How a nanobody's side chains meet an anti-sigma factor antagonist

The target is an anti-sigma factor antagonist from Micromonosporaceae, and the binder is a nanobody; residues in both are numbered sequentially along the chains shown.

Target sequence: MTLTVSTDRRDGGILYLIVTGEVDLATADVLQQGIAAGLEADDVPGIVVDLTEVTFLDSSGIRVLLKGRRSAEERAKSYLVDAPRGVARRILDLSGVREHLAYQGTEGR

Starting nanobody: EVQLVESGGGLVQAGESLRLSCAASGSTSNIIGMGWYRQPPGKQREGVAAIFLEDEIFYAESVKGRFAISKANAKNTVYLQMNSLRPEDTAVYYCKVNADFRAYWGQGTQVTVSS

Predicted starting complex, target first:
């Protein structure tokens, strides 16, 4: 299995999506479905996509993360991509997207 | 390899408009994003606007509502329409393209806005 997404409900109802493995063309749908399910849940005010354990990330994964941000904004839910180090951090930095992936979710309430 | 050709800079009065363009050539099938940065006199380079995969567009707060980024996919060209220019918009403007997880930069074009 090349990618798993597990969930952890934290304080304030924020849902952490713990992503482990490789995000590529073959696995991007798994990440996309995890993000969509988290954002669709009525009692979830926001999600954190935790990429700490991601070992590979390409443009397929970047596309999913960008769509996730748009979906969160459409639902007025918070969205954060956490890539503190490692391969995911470097790839997000080199792609230029990392600084654009957050959404606060409280605007207009 | 990606080569960038920028154009459109110049000297204008406050309140006027300019349009920058940047054409990318070479290995352009793997572009993730295209955008504009600027370096004001004596300051660090800062992001202005960017367009990424799925046409996701981002602006610096200081330019929202005044600047518009767009692209012509058939030409691999990104544009920056700069309206209602202010003296603080004075800077060297750089095109940036991210492709194959590498950054490519244009040569820079001077924009000077006088009061």
């Amino acid at each position: 299995m090349t990618l798993t997404v597990s969930t952890d409900r934290r304080d304030g109802g924020i849902l952490y999506l713990i992503v482990t493995g490789e995000v590529d063309l073959a696995t991007a749908d798994v990440l996309q479905q995890g993000i969509a399910a988290g954002l669709e849940a009525d009692d979830v005010p926001g999600i954190v996509v935790d990429l700490t354990e991601v070992t590979f990330l390409d443009s397929s994964g970047i596309r999913v993360l960008l769509k996730g941000r748009r979906s969160a904004e459409e639902r007025a839910k918070s969205y954060l991509v956490d890539a503190p180090r490692g391969v995911a951090r470097r790839i997000l930095d080199l792609s230029g997207v990392r600084e654009h992936l957050a959404y606060q979710g409280t605007e207009g309430r | 390899e990606v080569q960038l050709v920028e154009s459109g800079g110049g000297l204008v009065q406050a309140g006027e408009s300019l349009r920058l363009s940047c054409a990318a050539s070479g290995s352009t099938s793997n572009i993730i994003g295209m955008g504009w940065y600027r370096q004001p006199p004596g300051k660090q380079r800062e992001g202005v606007a960017a367009i990424f995969l799925e046409d996701e567009i981002f602006y610096a707060e200081s330019v929202k509502g005044r600047f518009a980024i767009s692209k012509a996919n058939a030409k691999n060209t990104v544009y920056l329409q700069m309206n209602s220019l202010r003296p603080e918009d004075t800077a060297v403007y750089y095109c940036k393209v991210n492709a194959d997880f590498r950054a490519y930069w244009g040569q820079g074009t001077q924009v000077t806005v006088s009061s």

The structures, contacts and gains or losses in binding described here were all computed, and none was measured.

The first variant was built on the starting nanobody, which was the parent sequence (the best design so far) at this point. It paired a CDR1 swap, I32→Y, with a CDR2 swap, F52→V. Adding I32→Y + F52→V to the binder was predicted to make binding much weaker, so the parent sequence stayed as it was. In the parent, I32 sat against the target's I62 and S95, and F52 against G96, V97 and H100. The variant gave no reliable model of its contacts. Valine is smaller than phenylalanine and has no ring, so lost contact area may have contributed, but the two swaps cannot be separated.

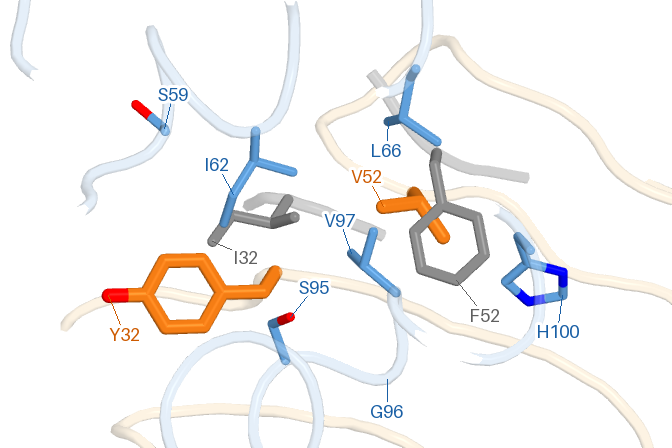
Binder swaps I32→Y and F52→V near target residues I62, S95, G96, V97 and H100, with old side chains in gray, new ones in orange and the target in blue. The close-ups each come from a single predicted structure, whose polar contacts are dashed; the discussion ignores those that don't recur across predictions.

The second variant changed two neighbors in CDR2, E54→K + D55→E. The complex it formed with the target was predicted to be far looser than with the parent sequence, which was kept. E54 had lain along the target's R63 and K67, with a salt bridge to R63 and a backbone hydrogen bond to R70, while D55 made only slight contact with R70. No new contacts could be assigned with confidence. A likely problem is that K54 put a positive charge among target residues that are positive themselves.

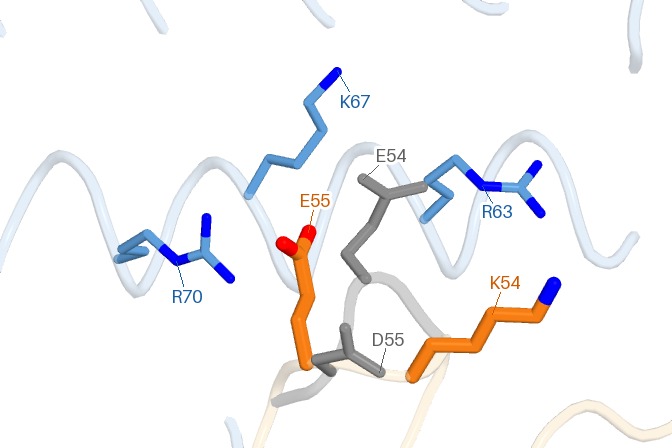
Binder swaps E54→K and D55→E, laid onto the parent's pose, beside target residues R63, K67 and R70.

The third variant joined E54→R to F58→Y, both in CDR2. For binding to the target, the pair was predicted to be strongly detrimental, and neither swap was carried forward. E54 had its salt bridge with R63, and F58 packed against R69 and H100. The variant's own interface was not modelled reliably. Arginine at 54 would again set positive charge against R63 and K67, which may explain much of the loss, though F58→Y could have added to it.

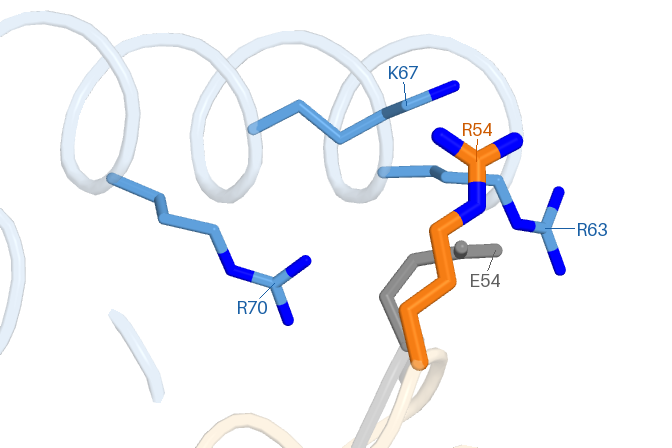
Binder swap E54→R, laid onto the parent's pose, facing target residues R63, K67 and R70.

Next came two matching swaps, F58→Y in CDR2 and F101→Y in CDR3. Adding F58→Y + F101→Y to the binder was expected to make binding much weaker, and the parent sequence was unchanged. F101 had been the most buried-looking contact, touching D58, I62, I91, L94 and S95 of the target, while F58 met R69 and H100. The new contacts were uncertain. Each tyrosine adds a polar hydroxyl to a ring, which may suit the greasy surroundings of F101 poorly, but the fault could lie at either position.

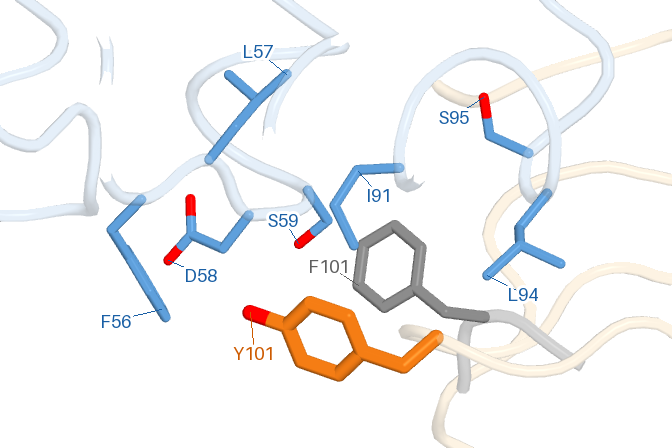
Binder swap F101→Y among target residues D58, I91, L94 and S95.

The fifth variant kept F101→Y but paired it with F58→E. The complex was predicted to be far looser than with the parent sequence, which again stood. The starting contacts were the same: F58 on R69 and H100, and F101 in its largely nonpolar patch. No trustworthy contacts emerged for either new side chain. Glutamate could in principle attract R69, but it gives up the aromatic ring, and that exchange may have been a poor one.

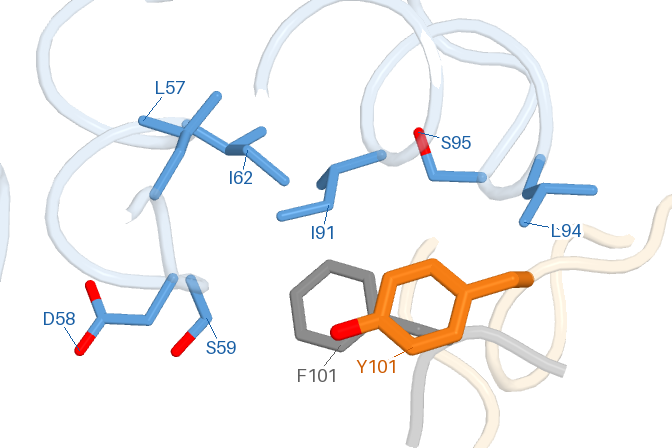
Binder swap F101→Y near target residues D58, I62, I91, L94 and S95.

The sixth variant combined I32→T in CDR1 with E54→D in CDR2. For binding to the target, the combination was predicted to be strongly detrimental, so both were dropped. I32 had covered I62 and S95, and E54 had bridged to R63. How the replacements sat was unclear. Both are smaller than the originals: threonine offers less nonpolar surface, and aspartate keeps the charge on a shorter arm. Either change might have cost contact.

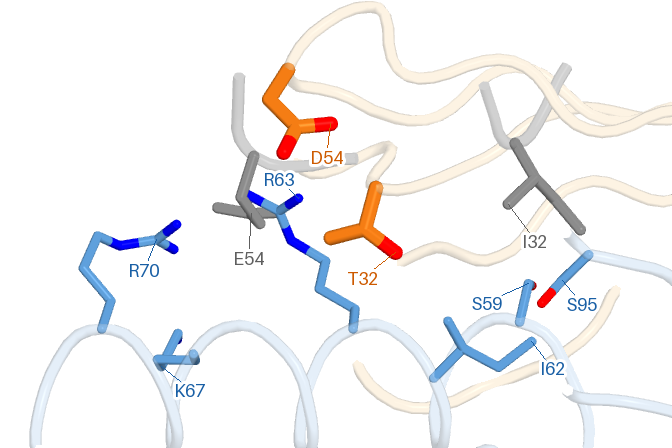
Binder swaps I32→T and E54→D beside target residues I62, S95, R63, K67 and R70.

The seventh variant made one CDR2 swap, E56→D. Adding it to the binder was predicted to make binding weaker, and the parent sequence kept its glutamate. E56 had packed against the target's L66 and R70 and formed a salt bridge with R70. The contacts of D56 could not be settled. Since the charge was unchanged, the shorter side chain is the likeliest reason, as it may reach R70 less well.

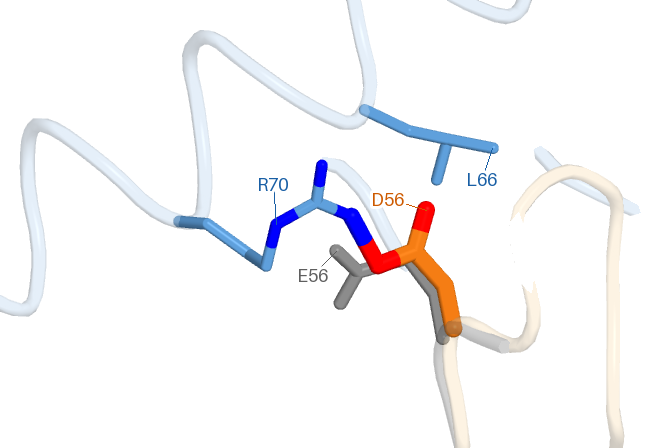
Binder swap E56→D facing target residues L66 and R70.

The eighth variant also stood alone: I32→K in CDR1. The complex was predicted to be far looser than with the parent sequence, so isoleucine stayed. I32 had rested on the target's I62 and S95, and the model gave no dependable position for the lysine. A charged side chain is costly to bury beside a nonpolar residue such as I62, which probably counted against it.

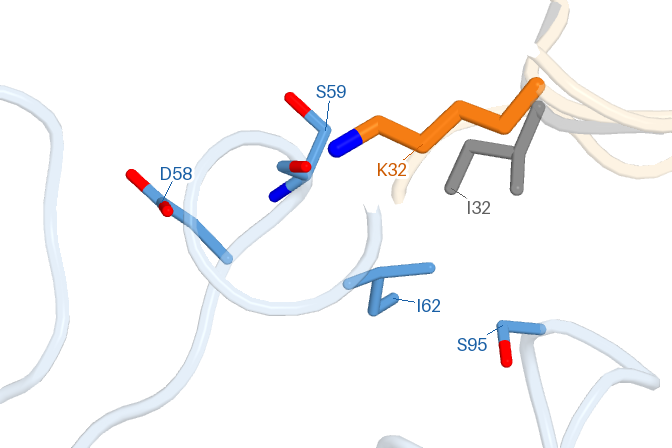
Binder swap I32→K, laid onto the parent's pose, near target residues D58, S59, I62 and S95.

The ninth variant joined E56→Y in CDR2 to A99→R in CDR3. For binding to the target, the pair was predicted to be strongly beneficial, and both swaps entered the parent sequence. E56 had met L66 and R70, with a salt bridge to R70. Y56 lost that bridge but packed on L66, K67 and R70. Position 99 had no steady target contact before or after. Elsewhere, Y37 gained a hydrogen bond to E99 of the target, and D55 a backbone one to R70, while E54 lost its packing on R63 and K67. The broad tyrosine ring may suit this patch, but the share owed to A99→R is unknown.

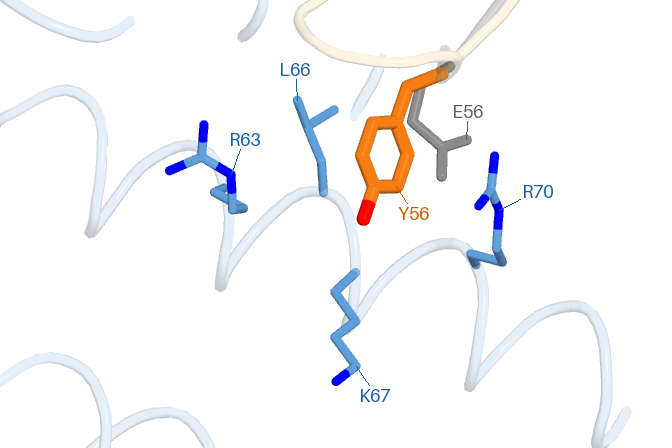
Binder swap E56→Y against target residues R63, L66, K67 and R70.

The tenth variant, built on that new parent, paired F52→R in CDR2 with R102→M in CDR3. Adding F52→R + R102→M to the binder was predicted to make binding much weaker, and neither was kept. F52 had packed on G96, V97 and H100, whereas R102 only grazed L94. The variant's contacts were not resolved. Replacing an aromatic ring with a charged chain beside V97 is a plausible cause, though R102→M was not tested alone.

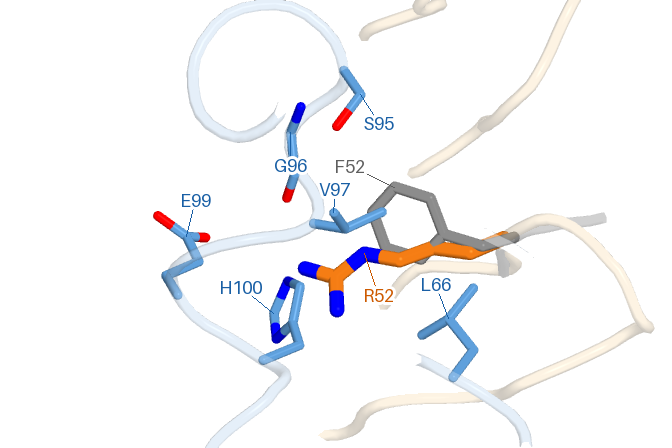
Binder swap F52→R, laid onto the parent's pose, near target residues G96, V97, E99 and H100.

The eleventh variant was a single CDR3 swap, F101→H. The complex was predicted to be looser than with the parent sequence, so the phenylalanine remained. F101 had touched D58, I62, I91, L94 and S95; H101 kept only I91 and L94. Histidine is also a ring, but a smaller and more polar one, which fits its weaker hold on this mostly nonpolar patch.

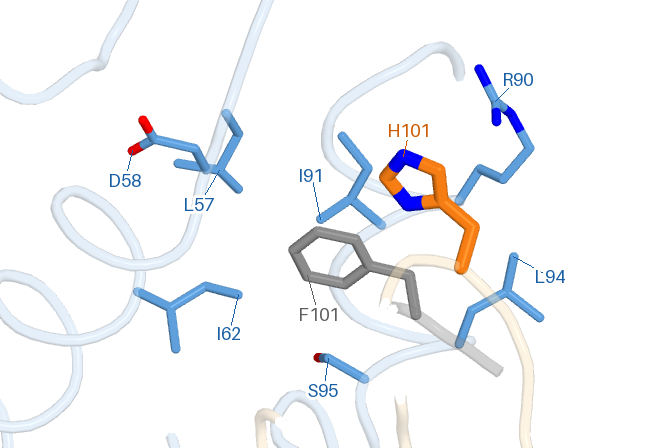
Binder swap F101→H among target residues D58, I62, I91, L94 and S95.

The twelfth variant made one CDR2 swap, D55→E. For binding to the target, it was predicted to be beneficial, and it joined the parent sequence. D55 had a salt bridge and a backbone hydrogen bond to R70. E55 kept both, packed on R70 and added a salt bridge to R63, while E54 lost its own bridge to R63. Glutamate's longer arm probably let one negative charge serve both arginines.

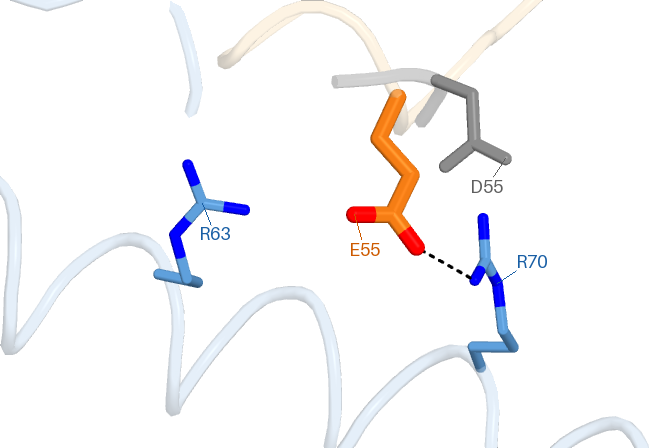
Binder swap D55→E between target residues R63 and R70.

The thirteenth variant brought glutamate back at 56 and tyrosine at 101: Y56→E + F101→Y. Adding the two to the binder was predicted to make binding much weaker, and the parent sequence was retained. E56 regained a salt bridge with R70 but no longer packed on K67 or R70, and Y101 lost I62 while keeping I91, L94 and S95. E55 lost all its contacts with R70 and bridged to K67 instead. Two nearby glutamates may have competed for the same arginine.

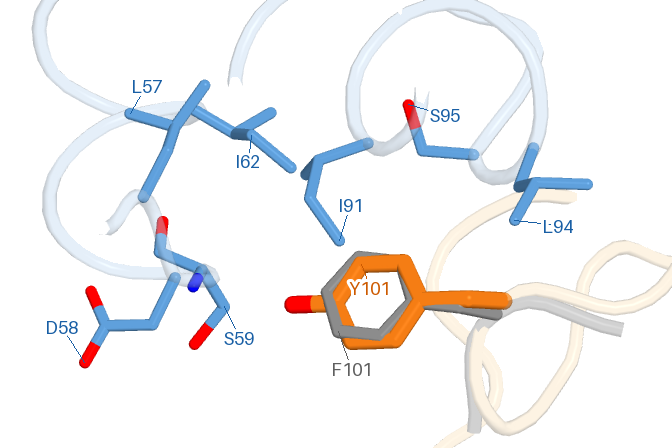
Binder swap F101→Y near target residues D58, I62, I91, L94 and S95.

The fourteenth variant changed two CDR2 phenylalanines, F52→P + F58→Q. The complex was predicted to be far looser than with the parent sequence, which did not change. F52 had packed on G96, V97 and H100, and F58 on L66, R69 and H100. The replacements had no well-defined contacts. Both aromatic rings were gone, which likely stripped nonpolar surface from around H100.

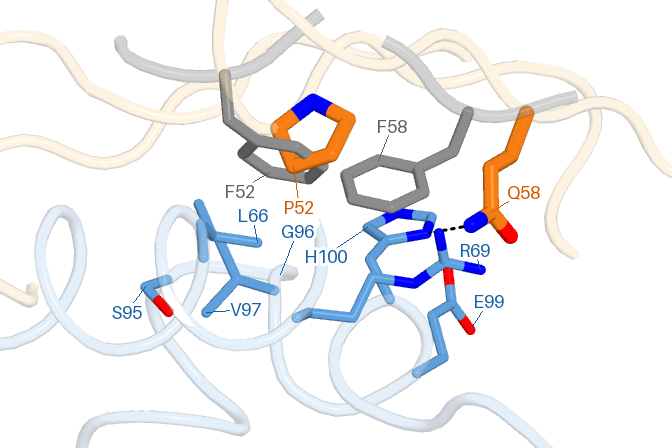
Binder swaps F52→P and F58→Q around target residues L66, R69, G96, V97 and H100.

The fifteenth variant paired I32→E in CDR1 with E55→Y in CDR2. For binding to the target, it was predicted to be strongly detrimental, and both were set aside. E32 still lay against S95, as I32 had. Y55 kept the backbone hydrogen bond to R70 but lost the salt bridges to R63 and R70, and the whole binding pose shifted. Losing the negative charge at 55 is a reasonable suspect, with I32→E as a possible contributor.

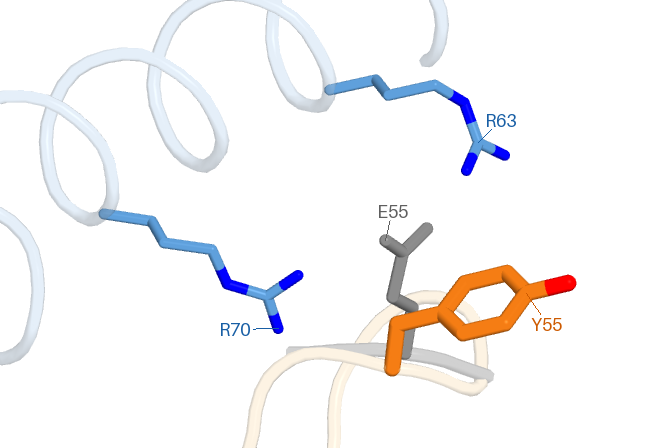
Binder swap E55→Y beside target residues R63 and R70.

The sixteenth variant tested F58→E on its own. Adding it to the binder was predicted to make binding much weaker, so F58 stayed. The phenylalanine had packed on L66, R69 and H100. E58 gained a salt bridge with R69 and still touched H100, but lost L66. The new charge pairing apparently did not repay the lost aromatic surface.

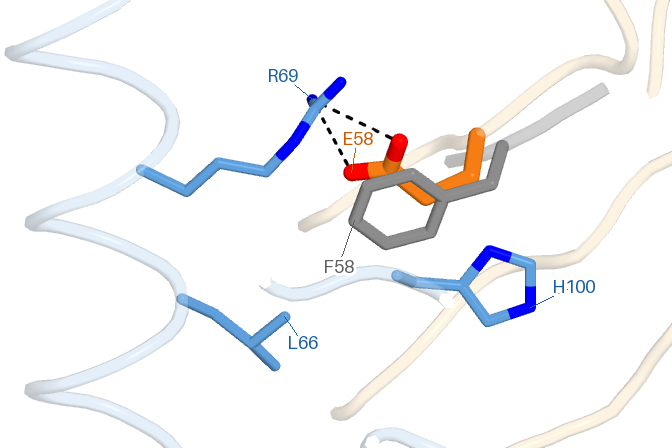
Binder swap F58→E near target residues L66, R69 and H100.

The seventeenth variant combined Y56→E in CDR2 with A103→S in CDR3. The complex was predicted to be far looser than with the parent sequence, and neither swap was adopted. E56 formed a salt bridge with R70 but lost the packing on K67 and R70, and E55 lost all its contacts with R70. S103 only brushed L94, and Y37 packed on E99. Crowding of negative charge near R70 is again a possible reason.

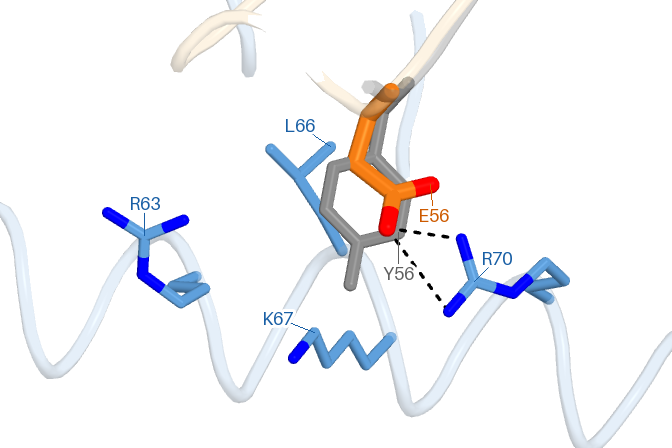
Binder swap Y56→E among target residues R63, L66, K67 and R70.

The eighteenth variant was a single CDR2 swap, L53→Q. For binding to the target, it was predicted to be detrimental, and leucine was kept. L53 had packed on I62 and R63. Q53 held on to R63 and gained two hydrogen bonds, one from its side chain to the backbone of S59 and one from its own backbone to R63, but lost I62. The polar gains seemingly did not make up for the lost nonpolar contact.

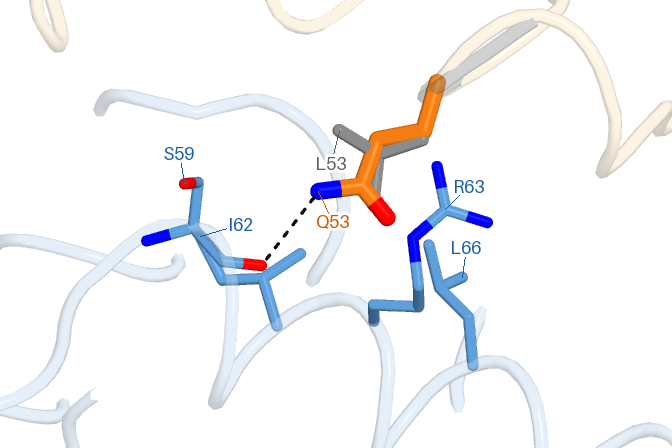
Binder swap L53→Q near target residues S59, I62, R63 and L66.

The best design overall was therefore the parent sequence left by the twelfth variant, carrying E56→Y, A99→R and D55→E. It was predicted to bind far better than the starting nanobody, with moderate confidence in the modelled interface.

Final nanobody: EVQLVESGGGLVQAGESLRLSCAASGSTSNIIGMGWYRQPPGKQREGVAAIFLEEYIFYAESVKGRFAISKANAKNTVYLQMNSLRPEDTAVYYCKVNRDFRAYWGQGTQVTVSS

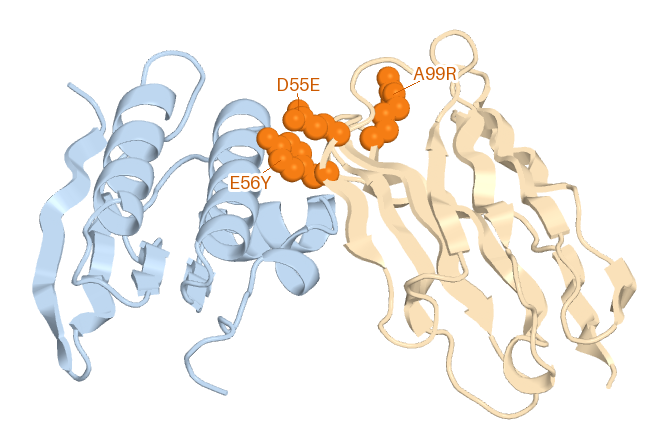
The whole final complex, with the target in pale blue, the binder in pale orange and the changed side chains as orange spheres.

The predictions favor a binder that meets this target with nonpolar and aromatic side chains, plus negative charge placed near its arginines. At 101, they favor phenylalanine against I62, I91, L94 and S95: histidine alone was worse, and tyrosine failed each time, though always with another swap. At 58 they favor phenylalanine on L66, R69 and H100, since glutamate failed even alone; tyrosine and glutamine were tried only in combinations. F52 also appears to want its ring beside V97 and H100, but every swap there came with a second one.

Position 53 favors leucine over glutamine, and 32 favors isoleucine over lysine, with the other replacements at 32 less certain because they were never isolated. Around R63 and R70, glutamate at 55 did better than aspartate once Y56 and R99 were in place. At 56, tyrosine looks better than glutamate, and glutamate better than aspartate, although the tyrosine evidence always involved a partner swap. Lysine or arginine at 54 is best avoided next to R63 and K67, a cautious lesson that rests on paired swaps and simple charge. The value of arginine at 99 remains open, as it made no steady contact. Above all, the predictions warn against trading a well-packed nonpolar side chain for a polar one just to gain a hydrogen bond or salt bridge.